# Side-chain changes in a minibinder against a Flavobacterium T9SS sorting-domain protein

Target, a T9SS type A sorting domain-containing protein from Flavobacterium sp., possibly a single domain of it: LSTNSFMTEALTVSPNPAQTHFTLSGGQAMHYTLYTLTGGWVSEGELTADSRTVSVVGLAPGVYLLALETEGLQQTVKVVVAP

Starting binder, 94 residues: QKFKKFKIKLKKGPMTAFFDPDLNVLLIFNGKNPGAFILPLDENEAKKIKTPKDAEKLLTLIMEKLGYKIKILKPSKFNPIQQQYIVYFEVEKQ

Computed backbone of the complex, before any changes:
């Protein structure tokens, strides 16, 4: 099997659905950007090994796309915001 | 549906595209912060994508409609955790 499998580096968020926040798995520092499904920018910030929680307070219920980036690694994660 | 509404800024050099068939979206990282843009997709086109190669063909078609030729840089992949296809590409100089 390939050594650079997305199975071993895939990131997830919890809780999902989220009511007030979600926390990103793993420990690698990353830049995040949260988008609506129509491409609208919602928020962005930096996640570190010790601070990996993103607030969704004030967001309308629905599905959002979390774009994650660090040097050489990019991923997207579906996030459902619940009432 | 609509692939192009405004000019899309792309970077020179390698880029990564993510196609989510459940959400009918294509997200392209262009290397700027915020480094991505999202293209909502026609449901009929999205439903046809069953393999990483299908995602490559879809991206190629979309980029051609936007006026760009692309080169695939390495084999496309499927992320089973996020249920997304990943395509590694760059725009060809023309």
């Amino acid at each position: 099997l390939s050594t650079n499998s997305f199975m071993t580096e895939a990131l997830t968020v919890s809780p999902n659905p989220a009511q007030t926040h979600f926390t990103l798995s793993g420990g690698q520092a990353m830049h995040y950007t949260l988008y609506t499904l129509t491409g609208g920018w919602v928020s962005e910030g930096e996640l570190t090994a010790d601070s990996r929680t993103v607030s969704v307070v004030g967001l309308a219920p629905g599905v959002y796309l979390l774009a994650l980036e660090t040097e050489g690694l990019q991923q997207t994660v579906k996030v459902v915001v619940a009432p | 549906q609509k692939f192009k509404k405004f000019k899309i800024k792309l970077k020179k050099g390698p880029m990564t595209a993510f196609f989510d068939p459940d959400l009918n979206v294509l997200l392209i990282f262009n290397g700027k912060n915020p480094g991505a843009f999202i293209l909502p997709l026609d449901e009929n086109e999205a439903k046809k994508i069953k393999t990483p190669k299908d995602a490559e063909k879809l991206l190629t078609l979309i980029m051609e409609k936007l006026g760009y030729k692309i080169k695939i840089l390495k084999p496309s992949k499927f992320n089973p955790i996020q249920q997304q296809y990943i395509v590694y590409f760059e725009v060809e100089k023309q």

The site is a face of the target's strands, including Y35, V63, L65, A67, E69 and the run from Q74 to K78, bordered by loop residues such as F6, A10, L11, L37 and G39. It mixes nonpolar side chains with polar and charged ones. All structures and effects on binding described here are computed, not measured.

Each round modifies the current lead, initially the starting binder, and is compared with it. Changes are always in the binder.

## Round 1: K32R and Y88V

With K32R and Y88V, the design ranks worse. In the starting binder, loop residue K32 only grazes the target's E69, and strand residue Y88 makes no lasting contact. The variant cannot be placed reliably on the target, which these sparse contacts do not explain. Neither change is kept.

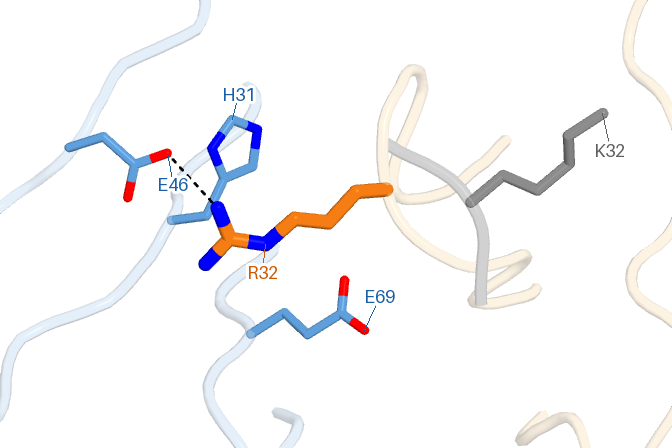
K32R near the target's H31, E46 and E69, with the old side chain in gray, the new one in orange and target residues in blue. Dashes in these pictures mark polar contacts in a single prediction; the description keeps to bonds found in a majority of the models.

## Round 2: K77E and I86M

K77E together with I86M is predicted to weaken binding, and the pair is dropped. Both original strand residues rest against the target's F6, whereas the variant's position is uncertain. Glutamate offers an aromatic ring less aliphatic surface than lysine does, and methionine is more flexible than isoleucine, so either could loosen this contact.

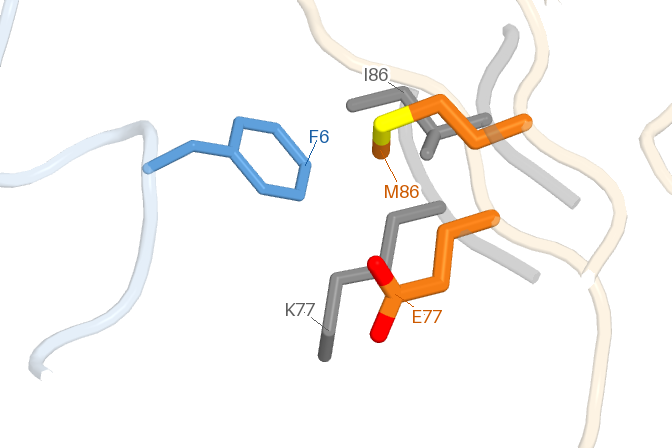
I86M and K77E beside the target's F6.

## Round 3: D22Y and Q82M

The predicted effect of D22Y with Q82M is strongly negative. The binder's D22 forms a salt bridge with the target's K78. Its Q82 hydrogen-bonds to the backbone of the target's L11 and K78 and lies against V77. Tyrosine lacks the charge and methionine lacks the amide, which may be why no dependable complex emerges. The starting binder remains the current lead.

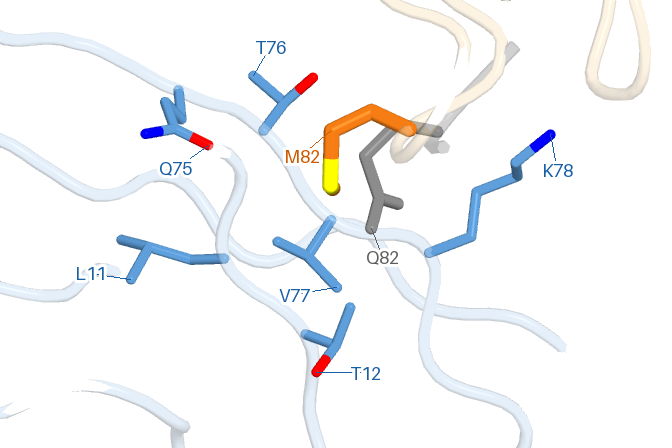
Q82M, with the variant laid onto the earlier design's pose, among the target's L11, T12 and Q75 to K78.

## Round 4: F18W and F29L

When F18W and F29L are introduced, computed binding goes down. The binder's F18 covers the target's Q74, Q75 and T76, while its F29 lies on A67, L68 and Q74. How the variant sits is unresolved. A larger ring at 18 may crowd the target strand, or leucine at 29 may cover too little of it. Both changes are discarded.

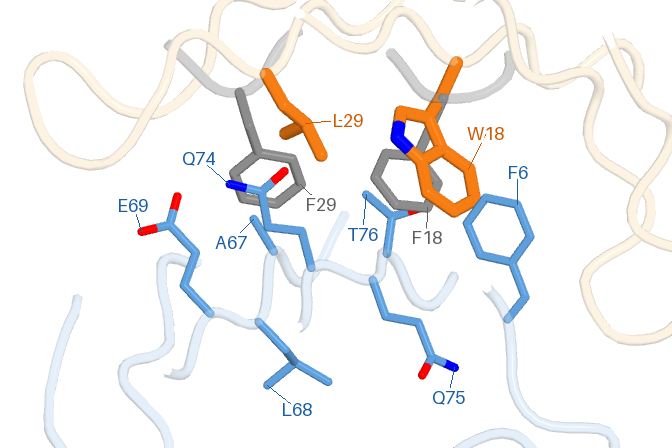
F29L and F18W with the target's F6, A67 to E69 and Q74 to T76.

## Round 5: T16L and G35F

The variant carrying T16L and G35F ranks far worse and is set aside. The binder's T16 hydrogen-bonds to the target's Q74, which a leucine side chain cannot do. Its G35 just brushes the target's Y35, and phenylalanine there adds bulk while restricting the loop's backbone. Either could account for the lack of a well-defined binding mode.

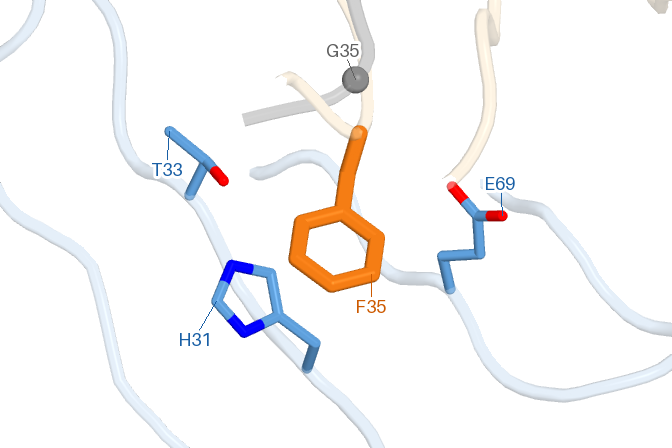
G35F near the target's H31, T33 and E69.

## Round 6: F18V and A36E

F18V and A36E are predicted to strengthen binding greatly. Where the binder's F18 spans the target's Q74 to T76, V18 touches only T76, and the binder's T16 now packs against Q74. E36 stays against the target's Y35, but loses the backbone hydrogen bond made by A36 and brings its negative charge close to the target's E69. The binder's L27 and I38 also lose their packing against the target's L65.

These contacts do not readily explain so large a gain. Valine suits a strand and might let the two proteins settle together differently, but its effect cannot be separated from that of E36. The variant becomes the current lead.

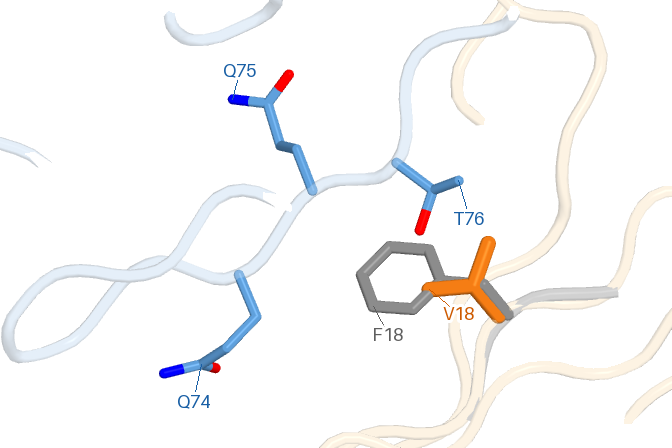
F18V against the target's Q74, Q75 and T76.

## Round 7: V18M and Q83Y

For V18M with Q83Y, the predicted effect is negative. Methionine keeps valine's contact with the target's T76, and tyrosine, like the glutamine before it, only skims the target's K78. The losses lie elsewhere: the binder's I81 leaves the target's M7 and T12, and its I86 leaves F6. The larger side chains may shift the binder away from these loop residues. Neither is retained.

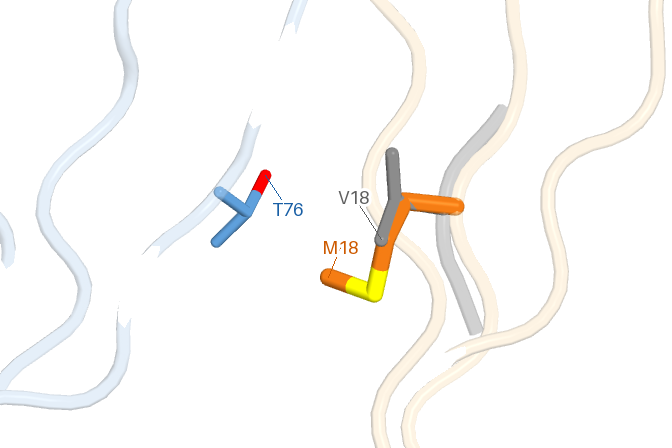
V18M beside the target's T76.

## Round 8: V18A and I86M

Computed binding goes down sharply with V18A and I86M, and the current lead stands. The binder's V18 and I86 contact the target's T76 and F6, respectively, while the variant has no trustworthy placement. Alanine may be too short to fill the space at T76. However, I86M also appears in the weaker design of round 2 and could be responsible.

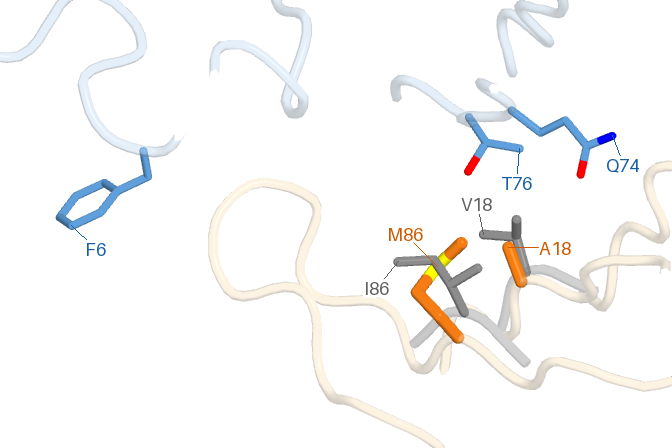
V18A and I86M with the target's F6, Q74 and T76.

## Round 9: F29W and N33W

F29W plus N33W is predicted to weaken binding substantially. In the current lead, F29 nestles among the target's A67, E69, Q74 and Q75, and N33 hydrogen-bonds to the target's E44. Two tryptophans may be more than this binder loop can accommodate, though the modelled complex is too uncertain to show it. The pair is not carried forward.

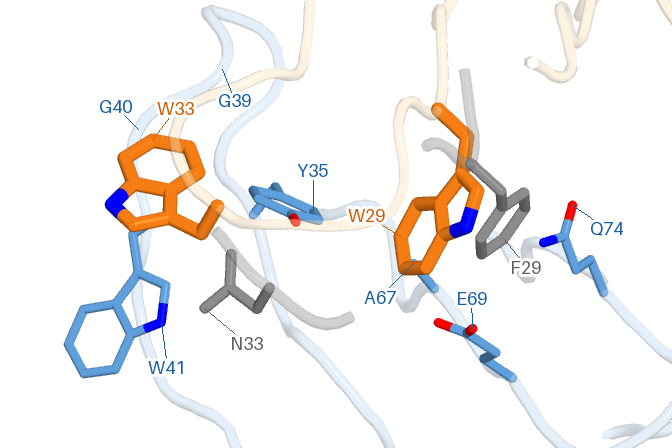
F29W and N33W with the target's Y35, G39, G40, W41, A67, E69 and Q74.

## Round 10: V25T and F78V

After V25T and F78V, the design ranks much worse and is abandoned. The binder's V25 sits at the edge of the target's L37 and L65, and its F78 makes a backbone hydrogen bond to the target's N4. No reliable arrangement is found for the variant. A hydroxyl beside two leucines may be unfavorable, but valine could in principle keep the backbone bond, so the contacts explain little.

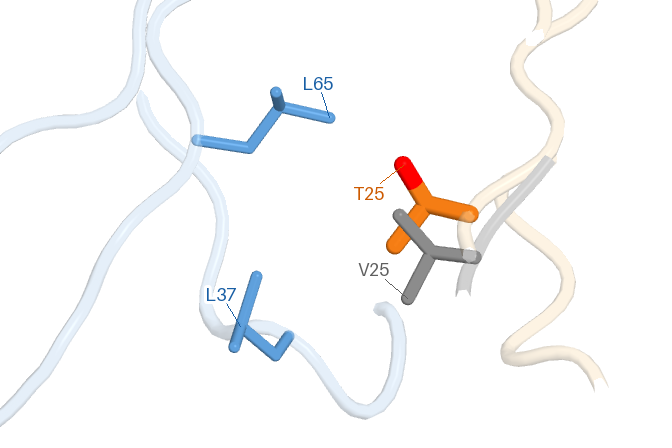
V25T near the target's L37 and L65.

## Round 11: F29H and G31Q

F29H and G31Q have a large negative predicted effect. H29 keeps the contact with the target's A67 and both hydrogen-bonds to and packs against its Y35, but gives up phenylalanine's contacts with E69, Q74 and Q75. Q31 reaches the target's E69, where glycine has no stable contact, and the binder's G35 gains a backbone hydrogen bond to the target's Y35.

Meanwhile, the binder's K77 separates from the target's F6, and its P80 and I81 from M7. The new hydrogen bonds apparently do not make up for the lost packing, and the current lead is unchanged.

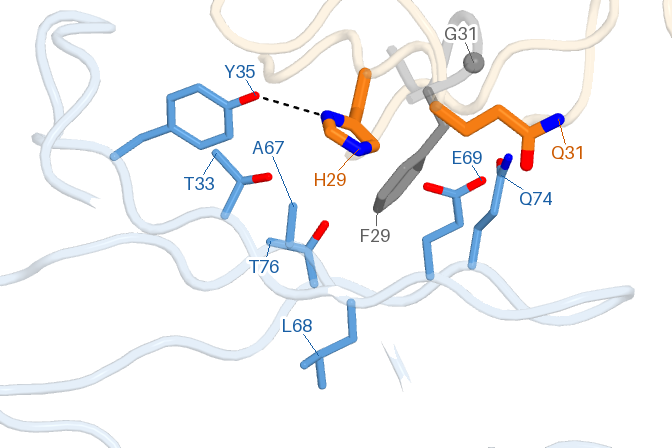
F29H and G31Q among the target's T33, Y35, A67 to E69, Q74 and T76.

## Round 12: F29L and K77Q

Combining F29L with K77Q makes computed binding go down steeply. L29 still touches the target's E69 and Q74 but no longer A67 or Q75. The binder's K77 hydrogen-bonds to the target's S5 and packs against F6, whereas Q77 merely rests on S5. The binder's L23 gains contact with the target's L65 and its G31 a backbone hydrogen bond to E69, but its I81 loses M7 and T12.

As in round 11, reduced coverage at position 29 accompanies a retreat from the target's N-terminal loop, suggesting that both areas matter. The changes are dropped.

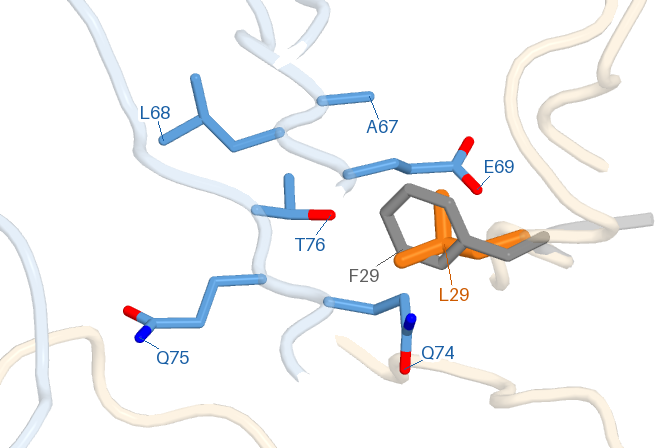
F29L with the target's A67 to E69 and Q74 to T76.

## Round 13: L27F and Q83R

The design with L27F and Q83R ranks better. The binder's L27, on its second strand, scarcely reaches the target's Y35, A67 and T76. F27 packs against all of them and against L65, so the broad ring seems to fill a largely nonpolar space that leucine leaves open. R83 has no persistent contact, losing Q83's light touch on the target's K78. F27 is thus the likelier contributor, though it is not tested alone. Both changes enter the current lead.

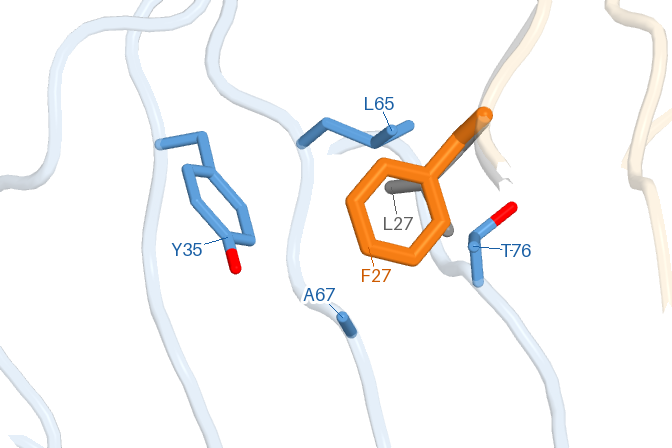
L27F against the target's Y35, L65, A67 and T76.

## Round 14: V18F and G35V

V18F and G35V are predicted to weaken binding severely, and neither is kept. The binder's V18 contacts the target's T76 and its G35 lies just within reach of Y35, but the variant's binding mode is undefined. Restoring phenylalanine may undo the gain of round 6. Alternatively, the loop may need glycine at 35, which would also fit round 5.

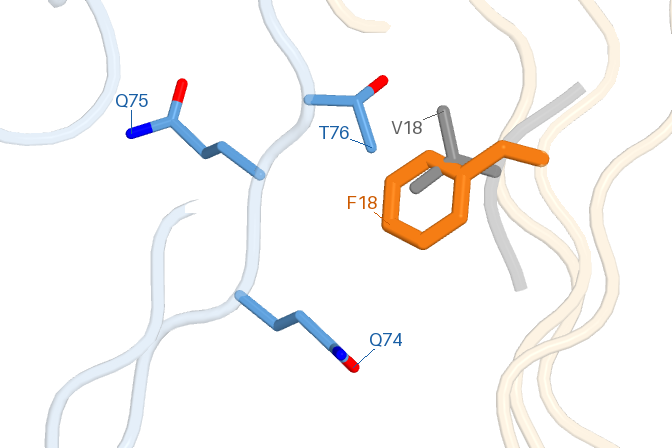
V18F beside the target's Q74, Q75 and T76.

## Round 15: L39I and F78W

With L39I and F78W, the predicted effect is negative. Neither leucine nor isoleucine at binder position 39 holds a contact with the target, and W78 loses F78's marginal contact with the target's F6. The binder's Q82 trades a hydrogen bond to the backbone of the target's K78 for one to that of L11. These small shifts give no clear reason for the result. The current lead is retained.

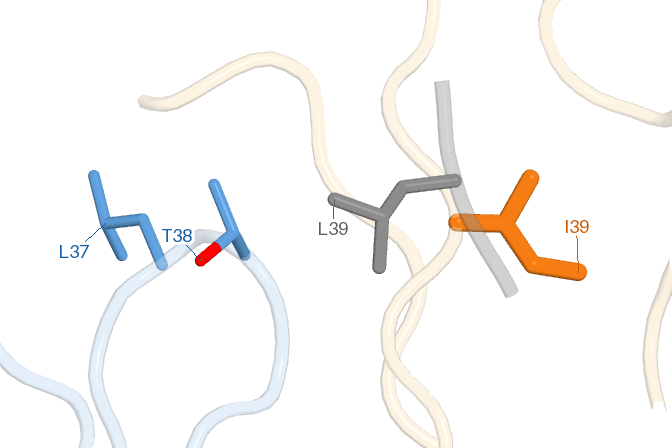
L39I near the target's L37 and T38.

## Round 16: F37L and L39H

Computed binding goes up with F37L and L39H. Neither original residue engages the target consistently. The binder's new L37, on its third strand, packs against the target's L37, G39 and L65, while H39 hydrogen-bonds to the backbone of the target's L37. Leucine may fit this nonpolar patch better than a rigid ring, and histidine supplies a polar group that leucine and isoleucine lack. Either or both could produce the gain, and both are kept.

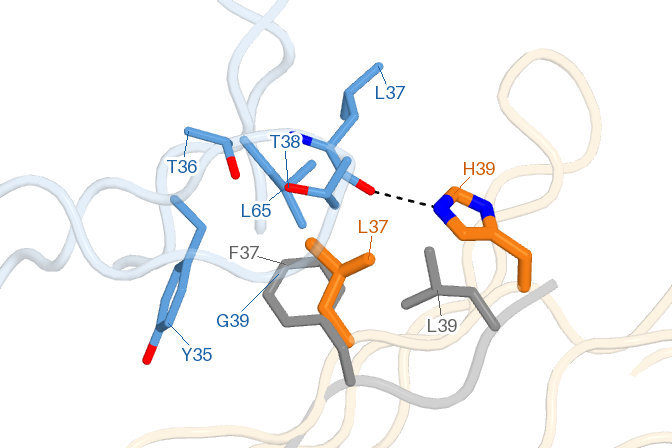
F37L and L39H with the target's Y35 to G39 and L65.

## Final design and what the target favors

The round 16 design is the best overall. It carries F18V, L27F, A36E, F37L, L39H and Q83R, ranks far better than the start, and has a confidently predicted interface.

Final binder: QKFKKFKIKLKKGPMTAVFDPDLNVLFIFNGKNPGELIHPLDENEAKKIKTPKDAEKLLTLIMEKLGYKIKILKPSKFNPIQRQYIVYFEVEKQ

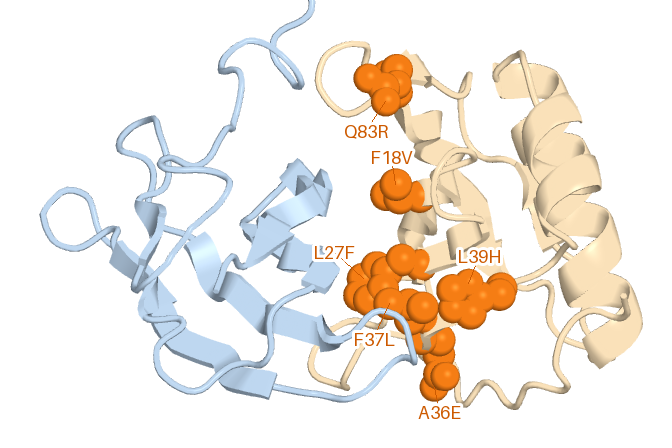
The final complex, with the target in pale blue, the binder in pale orange and the side chains that differ from the start as orange spheres.

The predictions favor nonpolar side chains sized to the target's strand face. Binder F27 covers the target's Y35, L65, A67 and T76, and binder F29 spans A67, E69 and Q74 to T76. A compact valine at binder position 18 meets T76, and leucines at 23 and 37 flank the target's L37.

Around this center, the favored design keeps polar partners. Binder D20 and D22 form salt bridges with the target's K78, T16 hydrogen-bonds to Q74, and Q84 to T76. Binder Q82 and H39 bond to the target's backbone at K78 and L37, and the backbone of binder G35 bonds to the target's Y35. Binder K77 and I81 hold the target's loop at F6 and A10. E36 and R83 have no clear interface role in the final model.

The predictions disfavor variants that replace the binder's F29, G35, K77 or V18, introduce I86M, or remove the polar groups of T16, D22 and Q82. Because every change is made alongside another, these preferences are inferences from pairs.